The target was the Holliday junction resolvase of a Nitrososphaerales archaeon, or possibly one domain of it.

Target sequence: MVCLGSAYVRGRSAEYWVKGLLEDQGYLVIRSAASHTPIDLLAAKDGVRLAVQVKVKSRFTKEEKSELMKWAKHFEAKPILATKNRGRWVLKEVV

Starting nanobody binder, numbered sequentially along the chain: QVQLVESGGGLVQAEGSLRLSCLVSGDDSSLYAAGWYRQAPGKQREFVARIIGYGRTSYADSVRGRFTISKDNSKKTLYLQMGSLQPEDTAVYYCRLESIGDYWGQGTQVTVSS

The predicted pose of the binder on its target:
Amino acid sequence: MVCLGSAYVRGRSAEYWVKGLLEDQGYLVIRSAASHTPIDLLAAKDGVRLAVQVKVKSRFTKEEKSELMKWAKHFEAKPILATKNRGRWVLKEVV
Amino acid sequence: QVQLVESGGGLVQAEGSLRLSCLVSGDDSSLYAAGWYRQAPGKQREFVARIIGYGRTSYADSVRGRFTISKDNSKKTLYLQMGSLQPEDTAVYYCRLESIGDYWGQGTQVTVSS
Repeated sequence: MVCLGSAYVRGRSAEYWVKGLLEDQGYLVIRSAASHTPIDLLAAKDGVRLAVQVKVKSRFTKEEKSELMKWAKHFEAKPILATKNRGRWVLKEVV
Repeated sequence: QVQLVESGGGLVQAEGSLRLSCLVSGDDSSLYAAGWYRQAPGKQREFVARIIGYGRTSYADSVRGRFTISKDNSKKTLYLQMGSLQPEDTAVYYCRLESIGDYWGQGTQVTVSS
């Protein structure tokens, strides 16, 4: 049986894992604490900015895409979707 | 995956011009952050030019005013217009796509004769 803590832990663990992957590539990364923004992680390296949404098991909707792209534009950042694919995290630009 | 293919290199006389192209192909690649690097024989690869975001550019001091970087997002092509070429510009030129990971082309030779 899976409790509410399990769902929360999976989401939080995922964001920390993706943050680590970006840091391993040299990005400075902050996590958003806000539950109502499309950006889970904001990352920067040498003038490049990434606005990252991490999706753990849910569908990436058209509305979520639109909001992520809007926010990324205002941060002059590349909108990125992080998903787990066959046990590996995959980060791709949202276009 | 992402592939980068340079073209437009060749032999040119000093003071001449050359236009390099880099075609980017593969899944969901964009030219958000892309650039040109070069490597002369016996030297380390060095930065030439970079374009980031909404068109912010930067250039190595040695090429500023002579080279112009640009991109065409619809053709997924990065360009380097090289003018007033000098023998010191002789090198293999590489395009680079700065994404989550780094992607590099195989390079195109530019040779400037005196």

All structures and binding effects here are computed predictions, and experiments might show something different.

The first step, D28K + I52E, reduced predicted binding. In the binder, Asp28 of CDR1 had grazed target Glu93, and Ile52 of CDR2 had rested against target Gly47. The variant could not be placed reliably, leaving the cause open, though a charged glutamate may have been a poor substitute for a hydrophobic contact. The starting design remained the parent sequence.

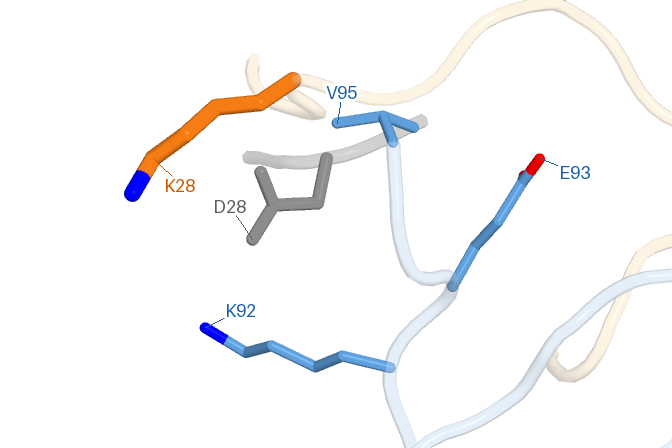
D28K on the parent's pose near target Lys92, Glu93 and Val95, with the old side chain gray, the new one orange and target residues blue. Dashes in these pictures mark polar contacts in a single prediction; the discussion ignores those that don't recur across predictions.

With I52A + S99L, predicted binding was weaker, and the model found no dependable pose. Binder Ser99, in CDR3, had hydrogen-bonded to target Lys78 and, through its backbone, to target Tyr27. Leucine lacks serine's hydroxyl, and alanine offers less surface to target Gly47, so either replacement could have contributed.

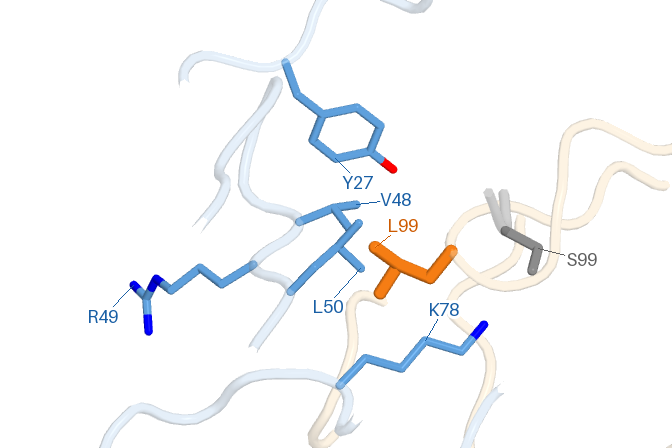
S99L on the parent's pose, near target Tyr27, Leu50 and Lys78.

Y32F + Y54R also lowered predicted binding. Binder Tyr32, in CDR1, had lain against target Val48, Ala77 and Lys78 and hydrogen-bonded to the Glu76 backbone. Binder Tyr54, in CDR2, had leaned on target Lys73 and Glu76. One replacement removed a hydroxyl and the other a whole ring, but the uncertain pose did not show which mattered.

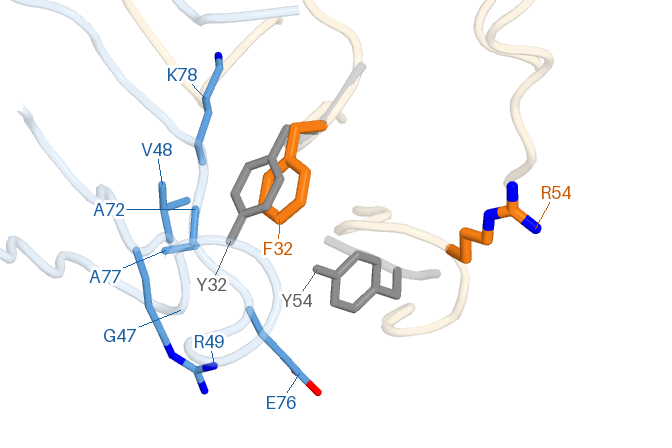
Y32F + Y54R on the parent's pose, near target Val48, Glu76, Ala77 and Lys78.

The next step, D28A + S99P, weakened predicted binding and left the binder's placement unresolved. Alanine gave up only a marginal contact with target Glu93. Proline seemed the likelier problem, since it has neither a hydroxyl for target Lys78 nor a backbone NH, and it restricts the shape of a loop.

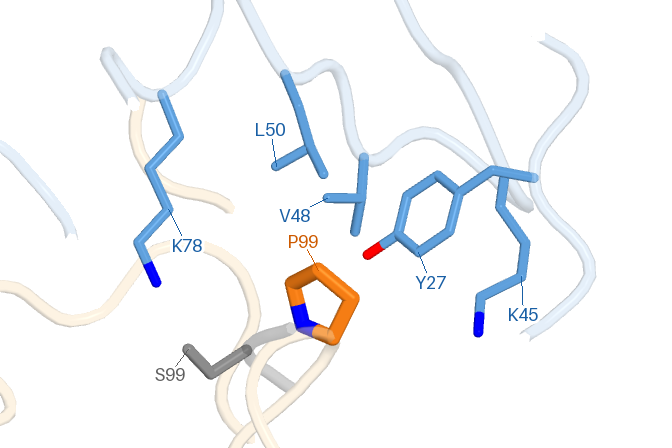
S99P on the parent's pose, near target Tyr27 and Lys78.

Predicted binding fell with Y54D + I100L, again without a trustworthy pose. Aspartate put a negative charge where the binder's ring had met target Glu76. Binder Ile100, in CDR3, had nestled against target Ile80 and Leu91, and leucine, though similarly hydrophobic, branches differently and may have fitted less well.

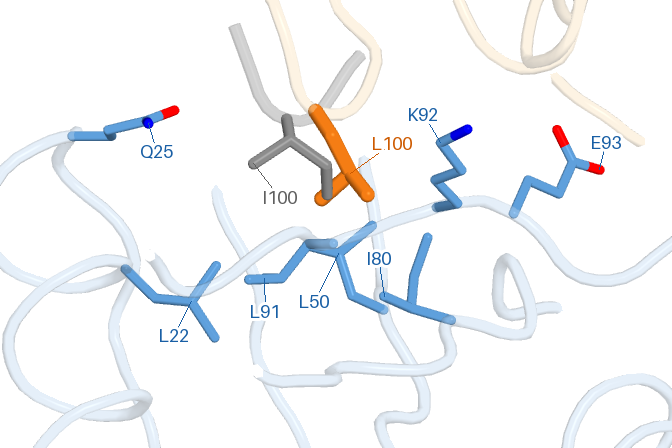
I100L on the parent's pose, near target Leu22, Ile80 and Leu91.

R50T + S99T gave weaker predicted binding and no reliable complex. Binder Arg50, in CDR2, had touched target Asp46 and hydrogen-bonded to its backbone, a reach that threonine probably could not match. At binder position 99, threonine kept a hydroxyl but added a methyl group that might have crowded the site. None of the replacements so far was retained.

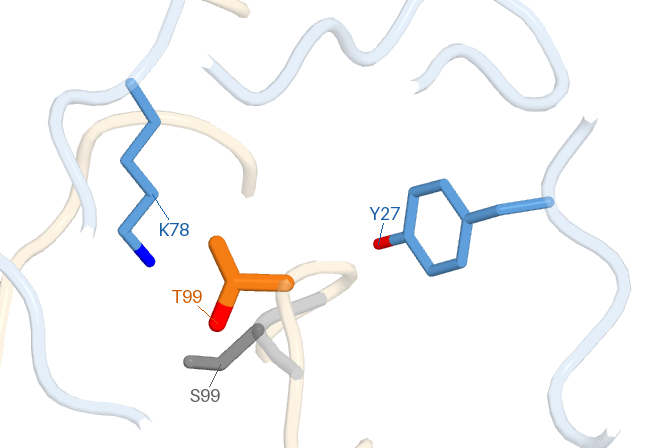
S99T on the parent's pose, beside target Tyr27 and Lys78.

G101M + D102W, both in CDR3, improved predicted binding and became the parent sequence. Binder Met101 settled against target Gln25, which glycine had only brushed. Asp102 of the binder had made no lasting contact, whereas Trp102 hydrogen-bonded to target Tyr27 and covered Lys45, Asp46 and Val48. Binder Asp28 gained contacts with target Lys92 and the Glu93 backbone, and binder Ile100 formed a backbone hydrogen bond to Tyr27. The added surface apparently outweighed some loosening in CDR2, where Arg50 no longer lay against target Asp46 and Arg56 lost its bond to the target Gly47 backbone.

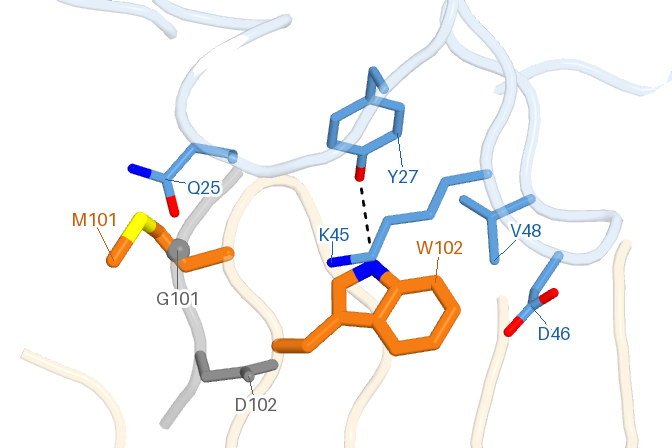
G101M + D102W with target Gln25, Tyr27, Lys45, Asp46 and Val48.

After S30Y + W102Y, predicted binding was much weaker, and the pose was uncertain. Binder Ser30, in CDR1, had hydrogen-bonded to target Glu93, and tyrosine would hold its hydroxyl much farther out. At binder position 102, the smaller ring may have failed to span target Lys45 and Val48 while bonding to Tyr27.

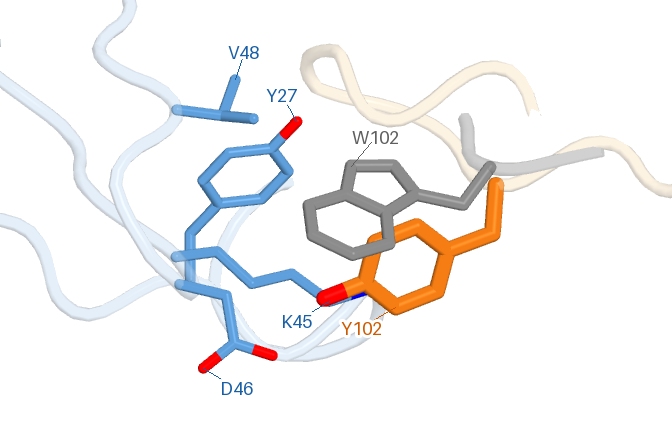
W102Y on the parent's pose, near target Tyr27, Lys45, Asp46 and Val48.

D28W + I100N sharply reduced predicted binding, with no credible placement of the binder. Tryptophan brought a bulky ring to where aspartate had approached the target Glu93 backbone. Asparagine offered a polar amide to hydrophobic target Ile80 and Leu91, a plausible mismatch.

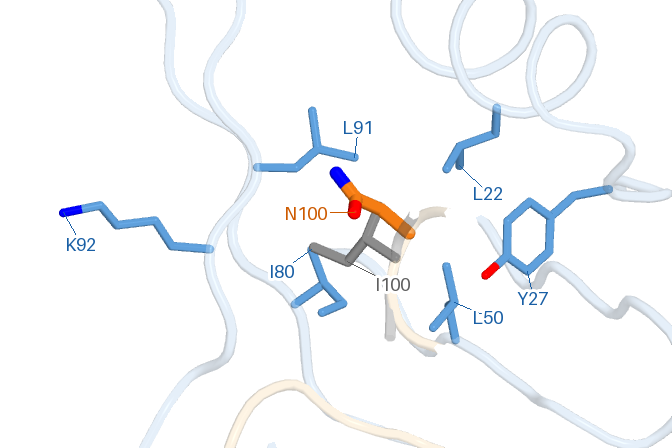
I100N on the parent's pose, near target Leu22, Ile80 and Leu91.

Predicted binding became much stronger with D28N + M101Y, and both replacements entered the parent sequence. Binder Asn28 hydrogen-bonded to the backbone of target Leu91 as well as Glu93, and lay along Lys92 and Glu93. Unlike aspartate, its amide can donate hydrogen bonds and carries no charge to repel glutamate. Binder Ser30 and Ser99 each gained a bond to target Glu93. Binder Tyr101 kept the contact with target Gln25, while Trp102 drew away from target Asp46. The new bonds suggested a role for Asn28, although its share could not be separated from that of Tyr101.

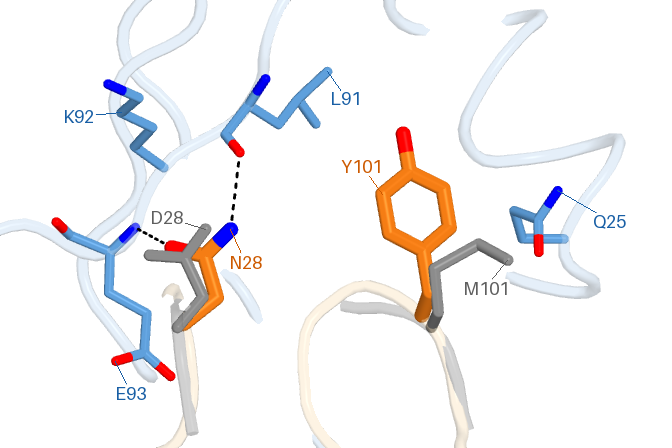
D28N + M101Y with target Gln25, Leu91, Lys92 and Glu93.

Y54P + S99P caused a large drop in predicted binding and yielded no dependable pose. By now binder Tyr54 also hydrogen-bonded to the target Ala77 backbone, and binder Ser99 linked target Tyr27, Lys78 and Glu93. Prolines could supply neither the ring nor the hydroxyls, and may have distorted both loops.

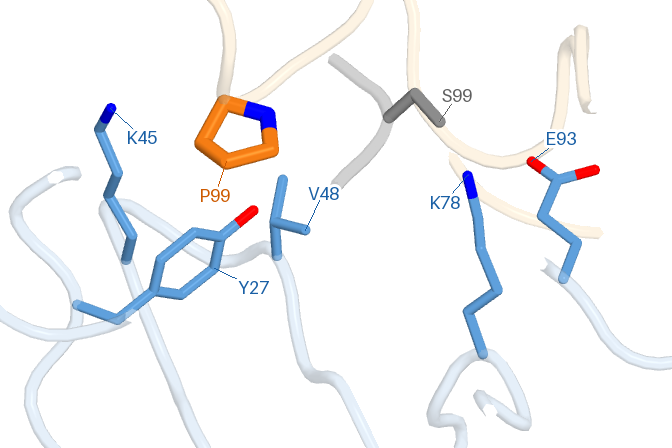
S99P on the parent's pose, near target Tyr27, Lys78 and Glu93.

N28D + W102D restored two starting residues, and predicted binding was greatly reduced. Binder Asp28 formed a salt bridge with target Lys78, but sat near the like charge of Glu93 and lacked asparagine's backbone-directed bonds. Binder Asp102 made no persistent contact. Ser99 lost its bond to target Glu93, and Ile100 its bond to target Tyr27. Neither the salt bridge nor a restored bond from binder Arg56 to target Gly47 appeared to compensate.

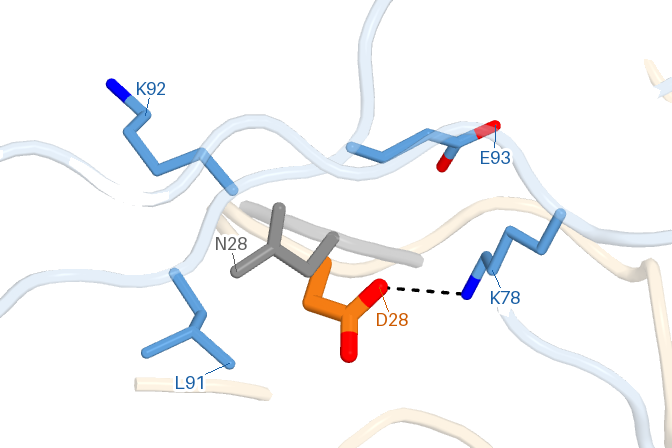
N28D with target Lys78, Leu91, Lys92 and Glu93.

With Y54G + R96K, predicted binding was far weaker. Binder Gly54 retained none of tyrosine's contacts with target Lys73, Glu76 and Ala77, and binder Lys96, in CDR3, lost arginine's faint contact with target Asp46. Binder Trp102 also parted from target Tyr27 and Val48, so the disturbance spread beyond the replaced residues.

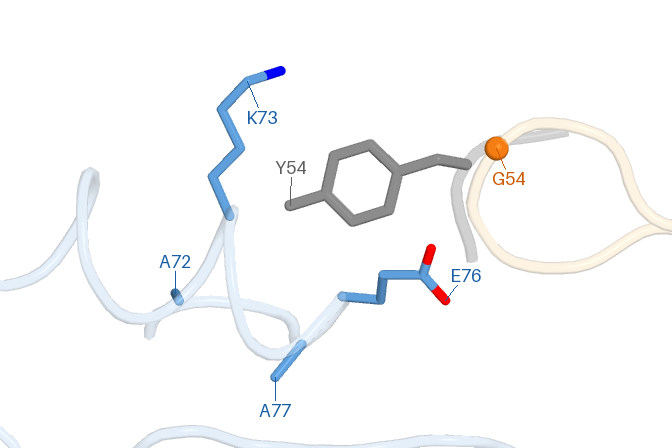
Y54G with target Ala72, Lys73, Glu76 and Ala77.

N28H + Y32W reduced predicted binding. Binder His28 had no stable hold on target residues 91 to 93, and binder Ser99 lost its bond to Glu93. Binder Trp32 lay against target Glu76, Ala77 and Lys78, but gave up tyrosine's contact with Val48 and its bonds to the Arg49 and Glu76 backbones. Here larger side chains brought no better fit.

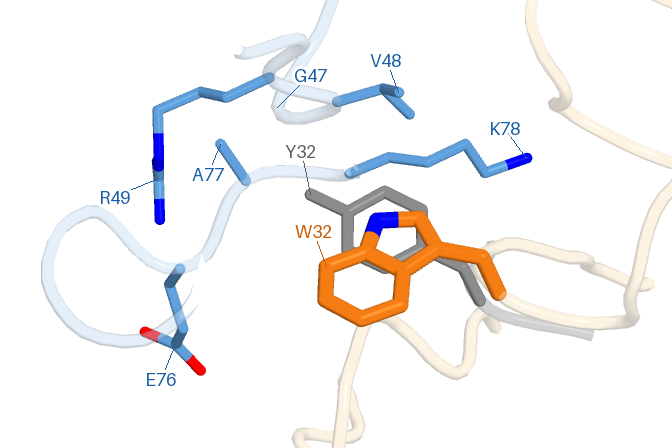
Y32W with target Val48, Arg49, Glu76, Ala77 and Lys78.

S29R + Y101W left predicted binding much weaker and the pose in doubt. Binder Ser29, in CDR1, had only skimmed target Glu93, and offering that acid an arginine did not rescue the pair. Tryptophan may have been too large for the place where binder Tyr101 met target Gln25.

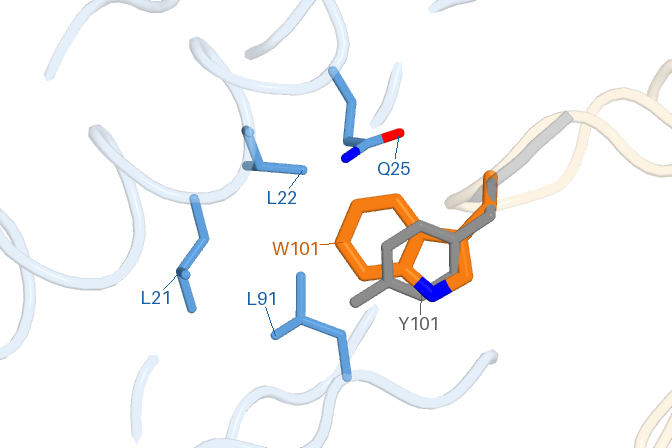
Y101W with target Leu21, Leu22, Gln25 and Leu91.

Predicted binding declined steeply with S30H + A33Y, and no reliable complex emerged. Binder Ser30 had bonded to target Glu93 through both its side chain and its backbone, while binder Ala33, also in CDR1, had just reached target Val48. Putting rings in place of these small residues may have crowded the loop.

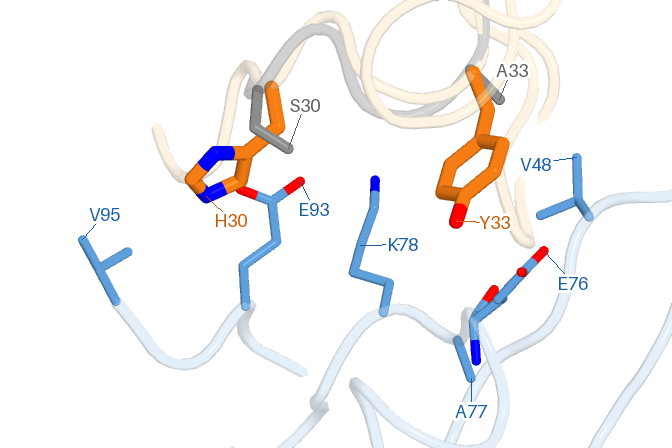
S30H + A33Y on the parent's pose, near target Val48, Lys78 and Glu93.

The step Y54W + R96L greatly weakened predicted binding. Binder Trp54 kept contact with target Glu76 but not Lys73 or Ala77, and binder Leu96 made no steady contact. Ser99 lost its bond to target Glu93, and Trp102 again left target Tyr27 and Val48. Both replacements of Arg96 had thus coincided with the same Trp102 losses, hinting at a supporting role, though Tyr54 had changed each time too.

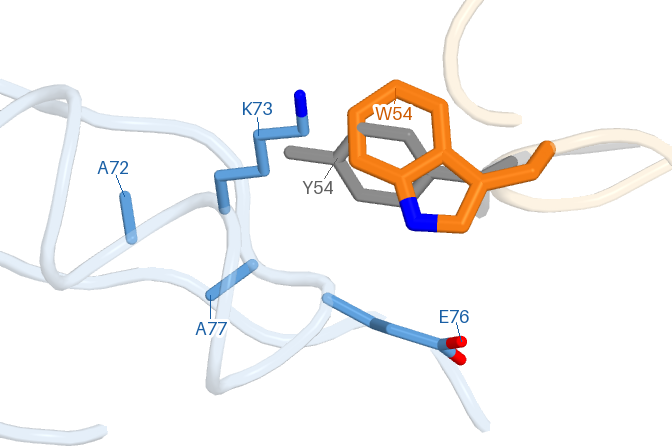
Y54W with target Ala72, Lys73, Glu76 and Ala77.

Y32F + T57I produced stronger predicted binding and was adopted as the parent sequence. Binder Phe32 stayed against target Ala77 and Lys78, without tyrosine's hydrogen bonds or its Val48 contact. Binder position 57, in CDR2, made no lasting target contact before or after. Binder Trp102 regained target Asp46, while Arg56 lost a salt bridge with target Glu76. These contacts did not readily explain the gain. They did suggest that the Tyr32 hydroxyl was dispensable, and that the earlier decline with Y32F + Y54R might have owed more to Y54R.

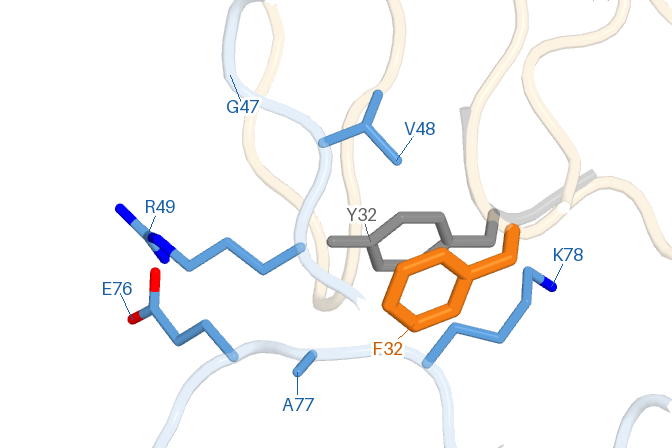
Y32F with target Val48, Arg49, Glu76, Ala77 and Lys78.

With F32V + Y54W, predicted binding was much reduced, and the binder shifted on the target. Binder Val32 reached only target Lys78, and Trp54 only target Glu76, whereas Tyr54 had also touched Lys73 and bonded to the Lys73 and Ala77 backbones. Binder Asn28 lost contact with target Lys92, and Ser30 its backbone bond to target Glu93. The original rings may have helped to seat the whole binder.

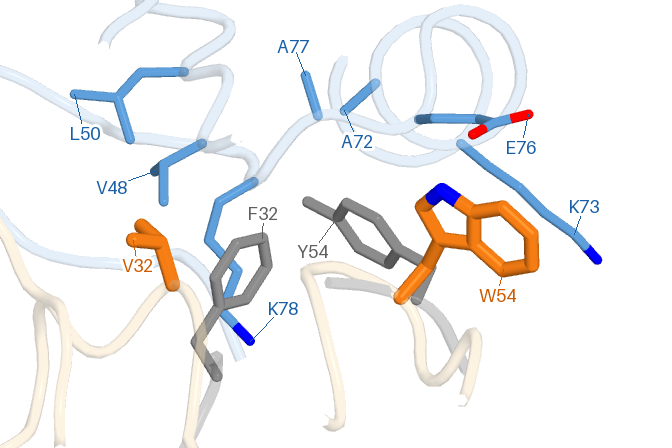
F32V + Y54W, with the parent laid onto the new pose, near target Lys73, Glu76, Ala77 and Lys78.

The best design therefore carried D28N + Y32F + T57I + G101Y + D102W. Its predicted binding was much stronger than that of the starting design, and its interface was modelled with confidence.

Final sequence: QVQLVESGGGLVQAEGSLRLSCLVSGDNSSLFAAGWYRQAPGKQREFVARIIGYGRISYADSVRGRFTISKDNSKKTLYLQMGSLQPEDTAVYYCRLESIYWYWGQGTQVTVSS

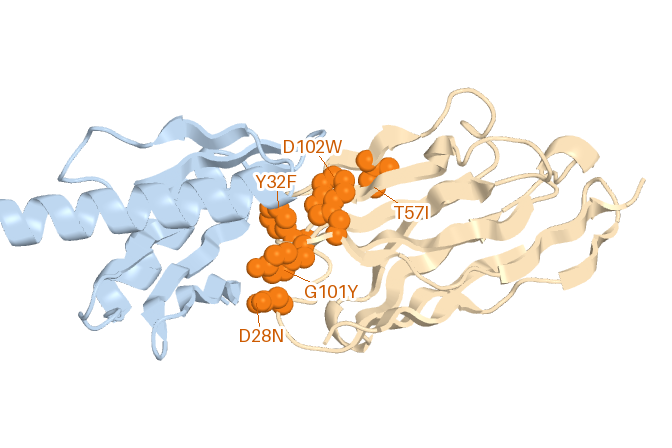
The final complex, with the target pale blue, the binder pale orange and side chains that differ from the start as orange spheres.

Because replacements came in pairs, the preferences at single positions remained inferences. In CDR1, the predictions favored a neutral amide at binder position 28 for the target backbone at Leu91 and Glu93, serine at 30 for Glu93, and a ring the size of phenylalanine at 32 against Ala77 and Lys78. In CDR2, they favored Arg50 reaching the target Asp46 backbone and Tyr54 engaging target Lys73, Glu76 and Ala77. In CDR3, they favored Arg96, which ended in a salt bridge with target Asp46, a small Ser99 bonding to target Tyr27 and Glu93, and hydrophobic Ile100 against target Ile80 and Leu91. Tyr101 on target Gln25 and Trp102 across target Tyr27, Lys45, Asp46 and Val48 completed the surface.

The predictions argued against an acid at binder position 28 or 102, a polar side chain at 100, prolines in the contacting loops, and any of the tested substitutes for Tyr54 or Ser99. Added bulk was disfavored around binder positions 28 to 33, and tryptophan was favored only at 102, where it could combine a broad contact with a hydrogen bond.